Q: The target is a DUF2948 family protein from Asticcacaulis.

Target sequence: MFGKPPLKPIRLMAEAVDDVPPISALVQDAALRFGDMAYDRAGRHFTVRMNRFCHEAPGRQPLRAPSVLRISGVDKVQIRGMDTKNGQQPLSLLDVSVEALEAPAAVLTLRFAGEGPRDIRIETECIDVLLLDLAAPHRAKSAPHHG

Starting minibinder: DKELKKKIKEARKILREYVKKNYKNILGLLLAAQPVDEDGEKKLSVRVFIIYRPDKDDDDGKIKVLQLEGFASEFDVDKAVKEGKKAIKEIADN

Folding the sequences together gives this model.
Amino acid sequence: MFGKPPLKPIRLMAEAVDDVPPISALVQDAALRFGDMAYDRAGRHFTVRMNRFCHEAPGRQPLRAPSVLRISGVDKVQIRGMDTKNGQQPLSLLDVSVEALEAPAAVLTLRFAGEGPRDIRIETECIDVLLLDLAAPHRAKSAPHHG
Amino acid sequence: DKELKKKIKEARKILREYVKKNYKNILGLLLAAQPVDEDGEKKLSVRVFIIYRPDKDDDDGKIKVLQLEGFASEFDVDKAVKEGKKAIKEIADN
Repeated sequence: MFGKPPLKPIRLMAEAVDDVPPISALVQDAALRFGDMAYDRAGRHFTVRMNRFCHEAPGRQPLRAPSVLRISGVDKVQIRGMDTKNGQQPLSLLDVSVEALEAPAAVLTLRFAGEGPRDIRIETECIDVLLLDLAAPHRAKSAPHHG
Repeated sequence: DKELKKKIKEARKILREYVKKNYKNILGLLLAAQPVDEDGEKKLSVRVFIIYRPDKDDDDGKIKVLQLEGFASEFDVDKAVKEGKKAIKEIADN
């Protein structure tokens, strides 16, 4: 052999508060544009299409995968620090945090890089988050920078 | 499979308690079943993701992910906990 086998695409579900931090770490530094996010009020889900940096790759290989983060059971979405009319606005996802309310309700907050608060606050009836890679990882030009 | 889901939940709970009690630089842990297609057969694997910061002195430092994988048909709670703790200890001690 040869080399290490290629990474497998991720398909992960978060159903509880303690499931969120691993997903948050896996989506850190994901690249997207504002228009890559959608709130389907009728379906009660919020989706984030992104170019995820593959933190799970062994060694220092800079790999990325096209991915979707889907939050279901959504009751309310509040956007702060972003121009909601500029779908081409580039964003870098920093983390996903969770605040439990009266069970099973929760608030999920997507926080983005930039000056001042730049986040999306999502109230949900329960924690129901899917992280799905849409294709196998591919080599990125560079690793992301923190800070 | 209800039986597998119960076993995964139990192992995950034990490992998360262990991490919270003993290690500050382990940021999170997830165990999940994932379908895989191997030689035209659909199987389940159990994947373990351990999120950690190797540089304890840099709170904003680079994160790493240790990934472990095993077949769902071979999943045993006590074995998974034992092997998970060993992996966690190796990350935290190095």

A: Every structure and binding outcome here comes from computation rather than measurement.

Q: How does the first round go, with binder mutations R16T, G28A and I63V?

A: The variant scores below the starting design, which remains the current lead. The mutations sit in helix 1, strand 1 and a loop, respectively. Neither design is reliably placed on the target, so contacts cannot explain the drop.

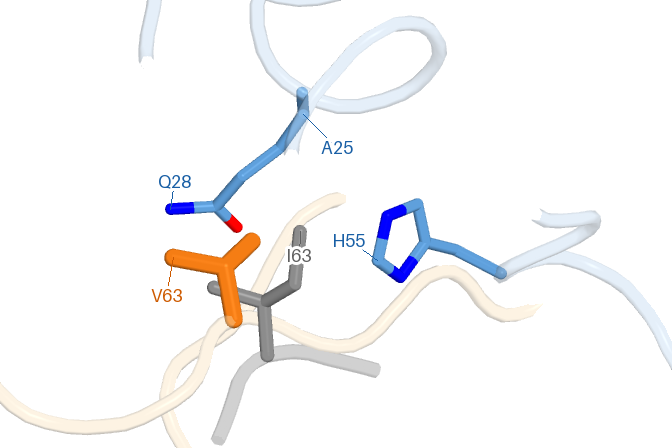
I63V beside target A25, Q28 and H55, with the old side chain gray, the new one orange and target residues blue. Dashes in these pictures mark polar contacts in a single prediction; the text goes by what most predictions agree on, which may be fewer bonds.

Q: What about L30I with G61Q?

A: It scores about level with the current lead and is not kept. The binder does take a defined position, with I30 in strand 1 resting against target L12 and P22, while loop residue Q61 makes no consistent contact.

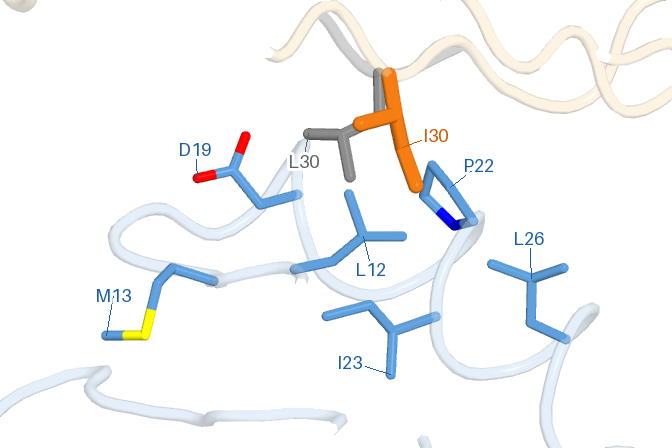
L30I among target L12, M13, D19, P22, I23 and L26.

Q: And L30A with F49K?

A: A weaker binder is expected. The pair shrinks a hydrophobic side chain in strand 1 and swaps an aromatic ring for a charge in strand 2. Lost nonpolar surface may matter, but placement is too uncertain to tell.

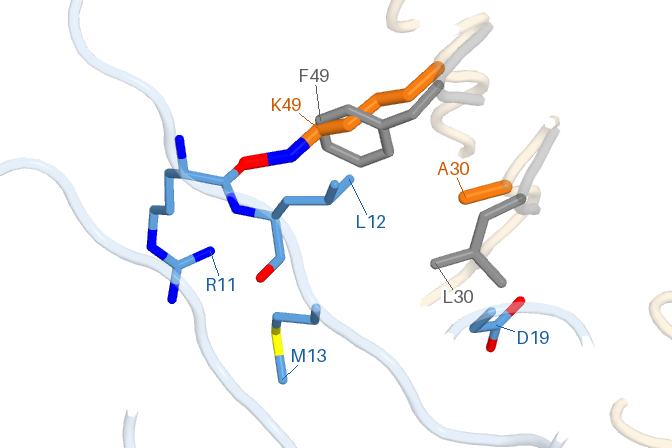
F49K and L30A near target R11, L12, M13 and D19, with the old binder laid onto the new pose.

Q: What do I51R and I63F do?

A: They leave the score essentially unchanged and are set aside. Both enlarge side chains, in strand 2 and a loop, without giving the binder a clear position on the target.

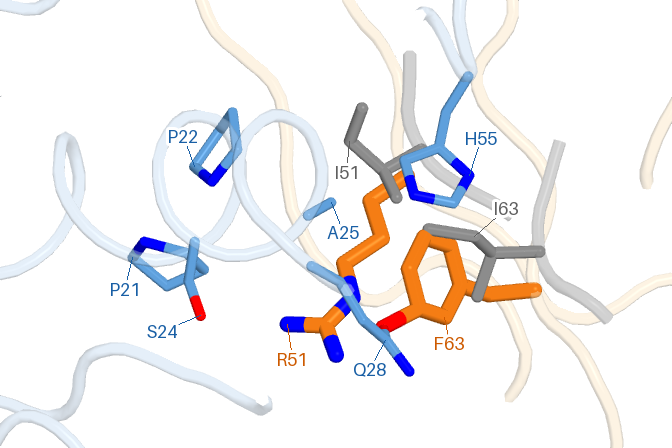
I51R and I63F with target P21, P22, A25, Q28 and H55.

Q: How does G70I fare?

A: It scores above the start and becomes the current lead. The binder now has a defined placement, yet I70 in strand 3 makes no lasting target contact. Isoleucine favors strands much more than glycine does, so it may help by steadying the sheet.

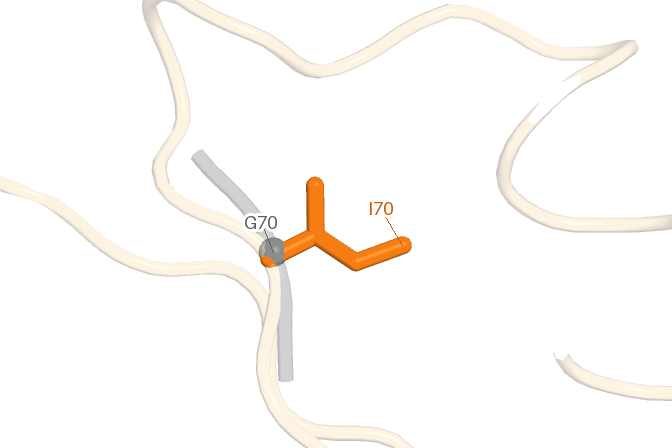
G70I, with no target residue close enough to draw.

Q: What happens with A32K?

A: This is expected to be a much weaker binder. Binder A32 in strand 1 grazes target R11 and L12; with lysine, the complex becomes uncertain. A long, positive side chain probably fits poorly so near the target's arginine.

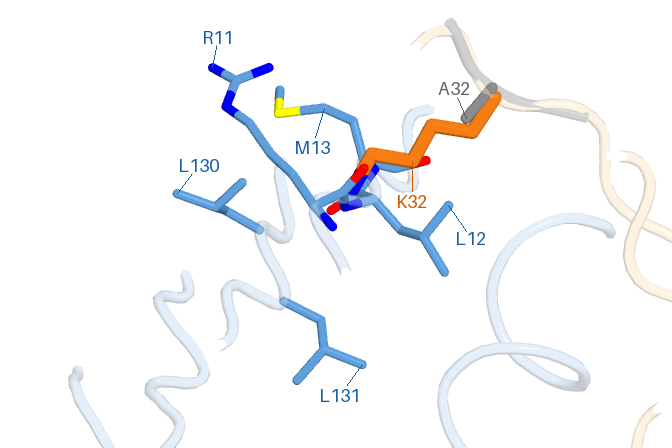
A32K near target R11, L12 and M13, with the variant laid onto the earlier pose.

Q: And L31I?

A: The score hardly moves, so L31 stays. Neither side chain at this strand 1 position holds a target contact. Binder Q67 and E69 newly meet target P5, without evident benefit.

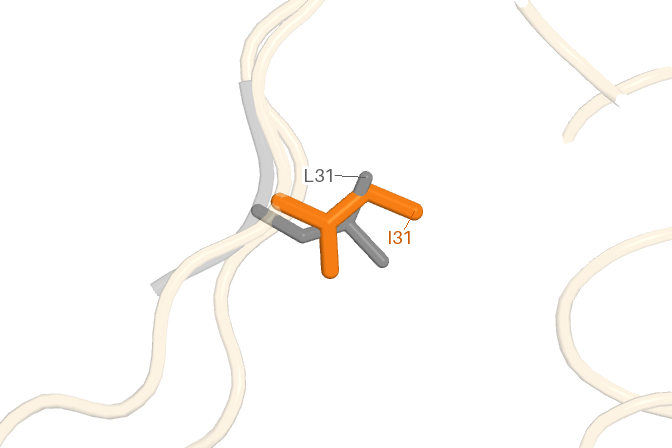
L31I, with no target residue near enough to show.

Q: How does R16K compare?

A: It scores below the current lead. Binder R16 in helix 1 lies against target D18, hydrogen-bonds to its backbone and forms a salt bridge with target D19. Lysine keeps the charge, but the placement becomes unreliable, suggesting that this particular design relies on arginine's broader hydrogen-bonding group.

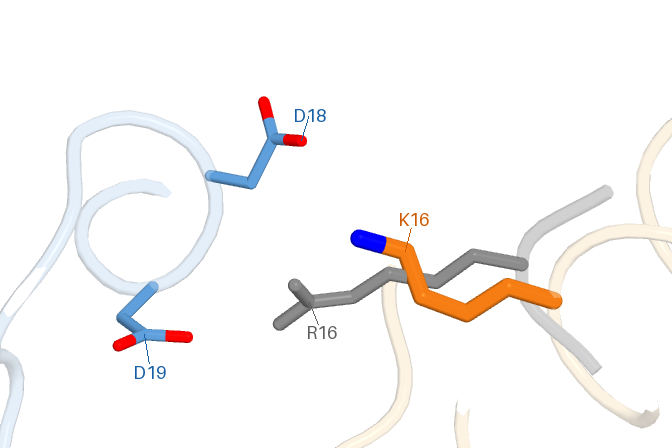
R16K beside target D18 and D19.

Q: What comes of R12Q, A32S and D59P together?

A: The trio is expected to give a stronger binder and is carried forward. Where binder A32 only brushed the target, S32 hydrogen-bonds to the backbone of target R11 and sits against L12. Binder position 12 in helix 1 still only skims target D19, and loop position 59 stays uninvolved. Serine's small, polar side chain is a plausible contributor, but its effect is not isolated.

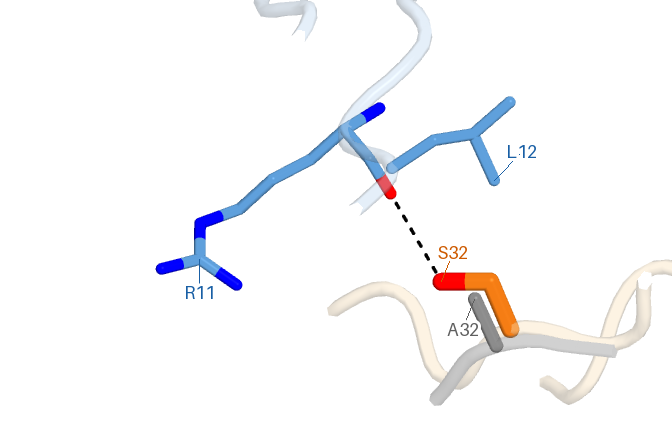
A32S beside target R11 and L12.

Q: What does R16F do?

A: It scores far below the current lead. The ring still lies against target D18, but loses the hydrogen bond to its backbone and the salt bridge with target D19. Binder K20 also loses its salt bridge with target D18, and binder F49 its contact with target L26. A new hydrogen bond from binder Q12 to target D19 does not compensate. This acidic patch seems poorly suited to a nonpolar ring.

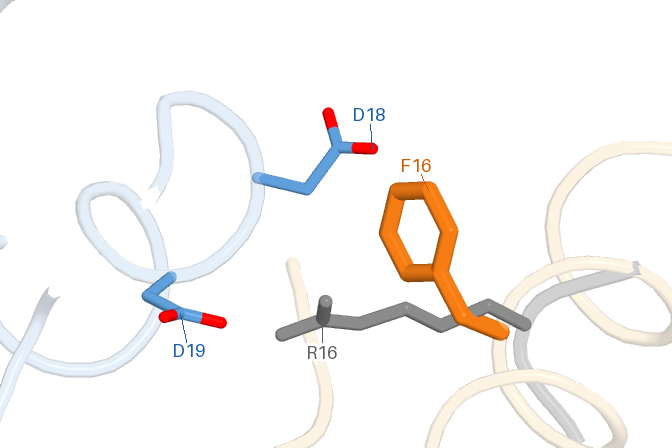
R16F beside target D18 and D19.

Q: And L30R?

A: A much weaker binder is expected. Binder L30 nestles against target L12, D19 and P22, and with arginine no dependable arrangement emerges. Despite the nearby aspartate, burying a charge in this largely nonpolar spot is probably costly.

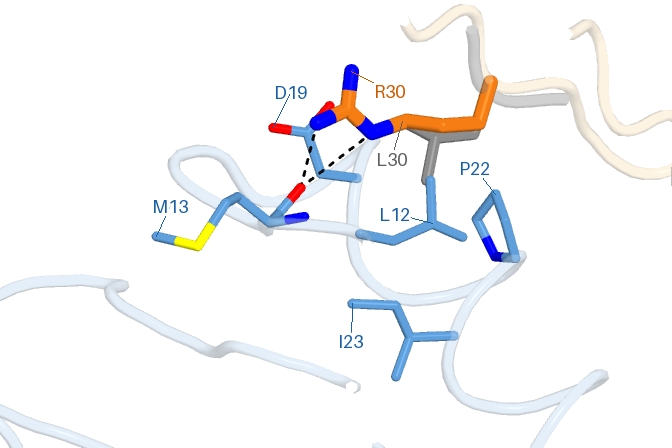
L30R among target L12, M13, D19, P22 and I23.

Q: How does the round with I51G turn out?

A: The variant scores far above the current lead and replaces it. Binder I51 in strand 2 pressed against target P22 and A25, whereas glycine scarcely reaches P22. Meanwhile, binder L30 gains contact with target I23, and binder V65 with target A25. Removing bulk may let the sheet settle more closely against the target's helix.

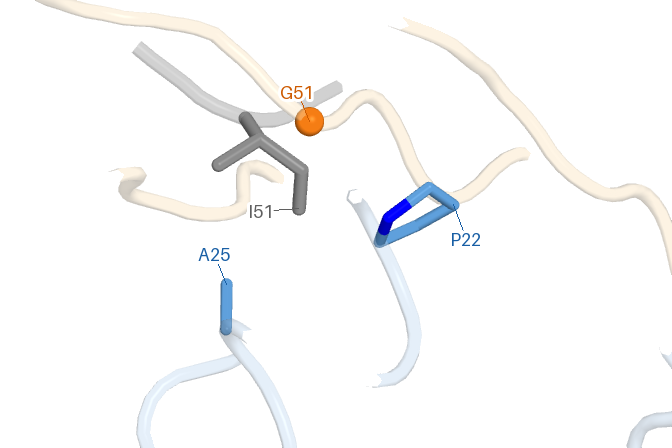
I51G beside target P22 and A25.

Q: What about R47D?

A: That is expected to be a far weaker binder. Binder R47 in strand 2 runs alongside target K8 and hydrogen-bonds to the backbone of K8 and P9. Aspartate instead forms a salt bridge with K8, and binder S45 adds a hydrogen bond to that lysine. The backbone bonds, which aspartate's side chain cannot donate, appear to be worth more than pairing the charges.

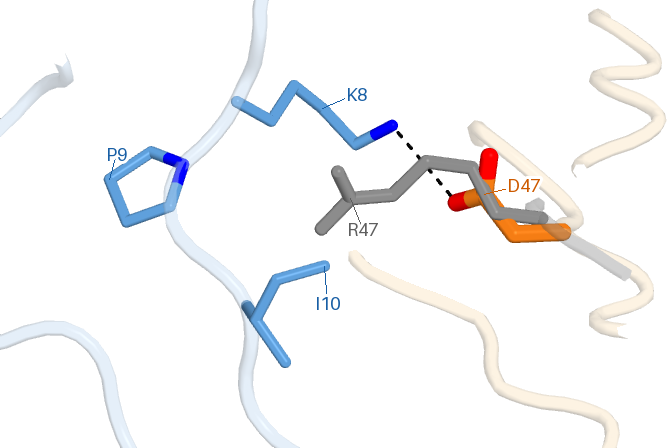
R47D beside target K8, P9 and I10.

Q: And R16N with G51L?

A: The pair scores below the current lead. Binder N16 touches target D18 and replaces the salt bridge to D19 with a hydrogen bond. Binder L51 meets target P21, P22 and A25, while binder K9 and Q12 gain contacts with target E15 and D19, respectively. However, binder F49 loses target L26, and binder I63 and V65 lose target A25. Leucine may prop the sheet away, though either mutation could cause the drop.

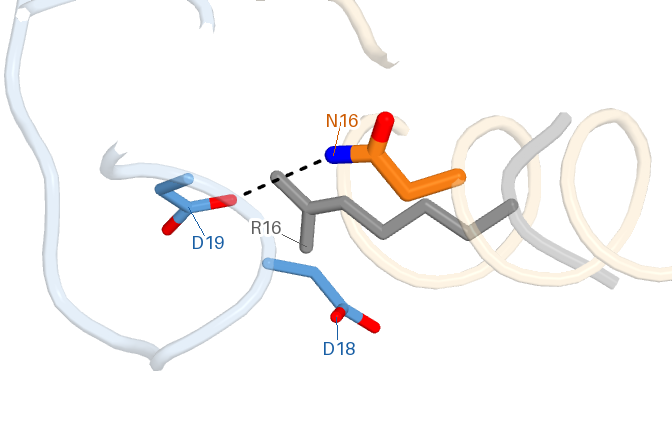
R16N beside target D18 and D19.

Q: What is the result of R16K with D37E?

A: This variant scores above the current lead, and both mutations are kept. Binder R16 had only its salt bridge with target D19; K16 bridges to both D18 and D19 and leans on D18. Position 37 in strand 1 makes no persistent contact before or after. Binder Q34 gains target K8, while binder I63 and V65 lose target A25 and E56, respectively. R16K alone scored below an earlier lead, so the intervening mutations or D37E may account for the difference.

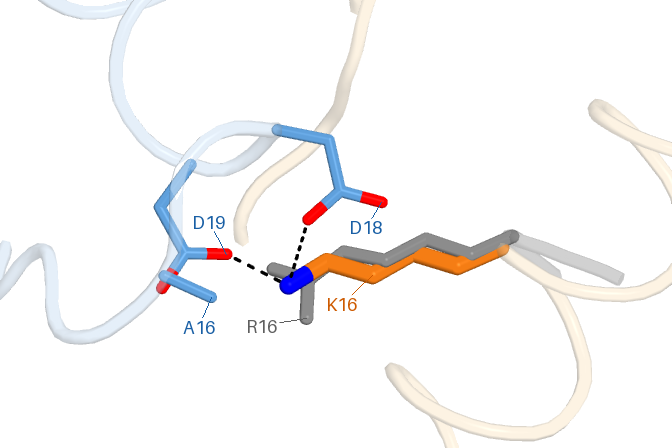
R16K beside target A16, D18 and D19.

Q: Which design is best overall?

A: The one carrying R12Q, R16K, A32S, D37E, I51G, D59P and G70I. It scores far above the start, with a confidently predicted interface.

Final sequence: DKELKKKIKEAQKILKEYVKKNYKNILGLLLSAQPVEEDGEKKLSVRVFIGYRPDKDDPDGKIKVLQLEIFASEFDVDKAVKEGKKAIKEIADN

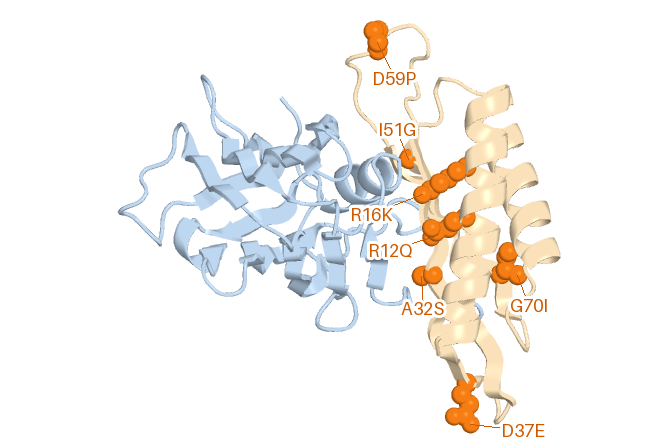
The whole final complex, with the target pale blue, the binder pale orange and side chains that differ from the start as orange spheres.

Q: What does this target want from a binder?

A: The predictions favor a hydrophobic center with polar edges. Binder L30, F49 and V65 together cover target I10, L12, M13 and the helix face of P22, I23, A25 and L26. Beside them, glycine is favored at binder position 51, and a small side chain such as serine at 32. Isoleucine at 70 appears to help indirectly.

At the edges, positive side chains at binder positions 9, 16 and 20 meet target E15, D18 and D19, with the choice of lysine or arginine at 16 apparently depending on context. Binder R47 donates hydrogen bonds to the backbone of target K8 and P9, while binder E69 pairs with that lysine's charge.

The predictions argue against arginine at binder position 30, lysine at 32, phenylalanine at 16, aspartate at 47 and bulky hydrophobic side chains at 51.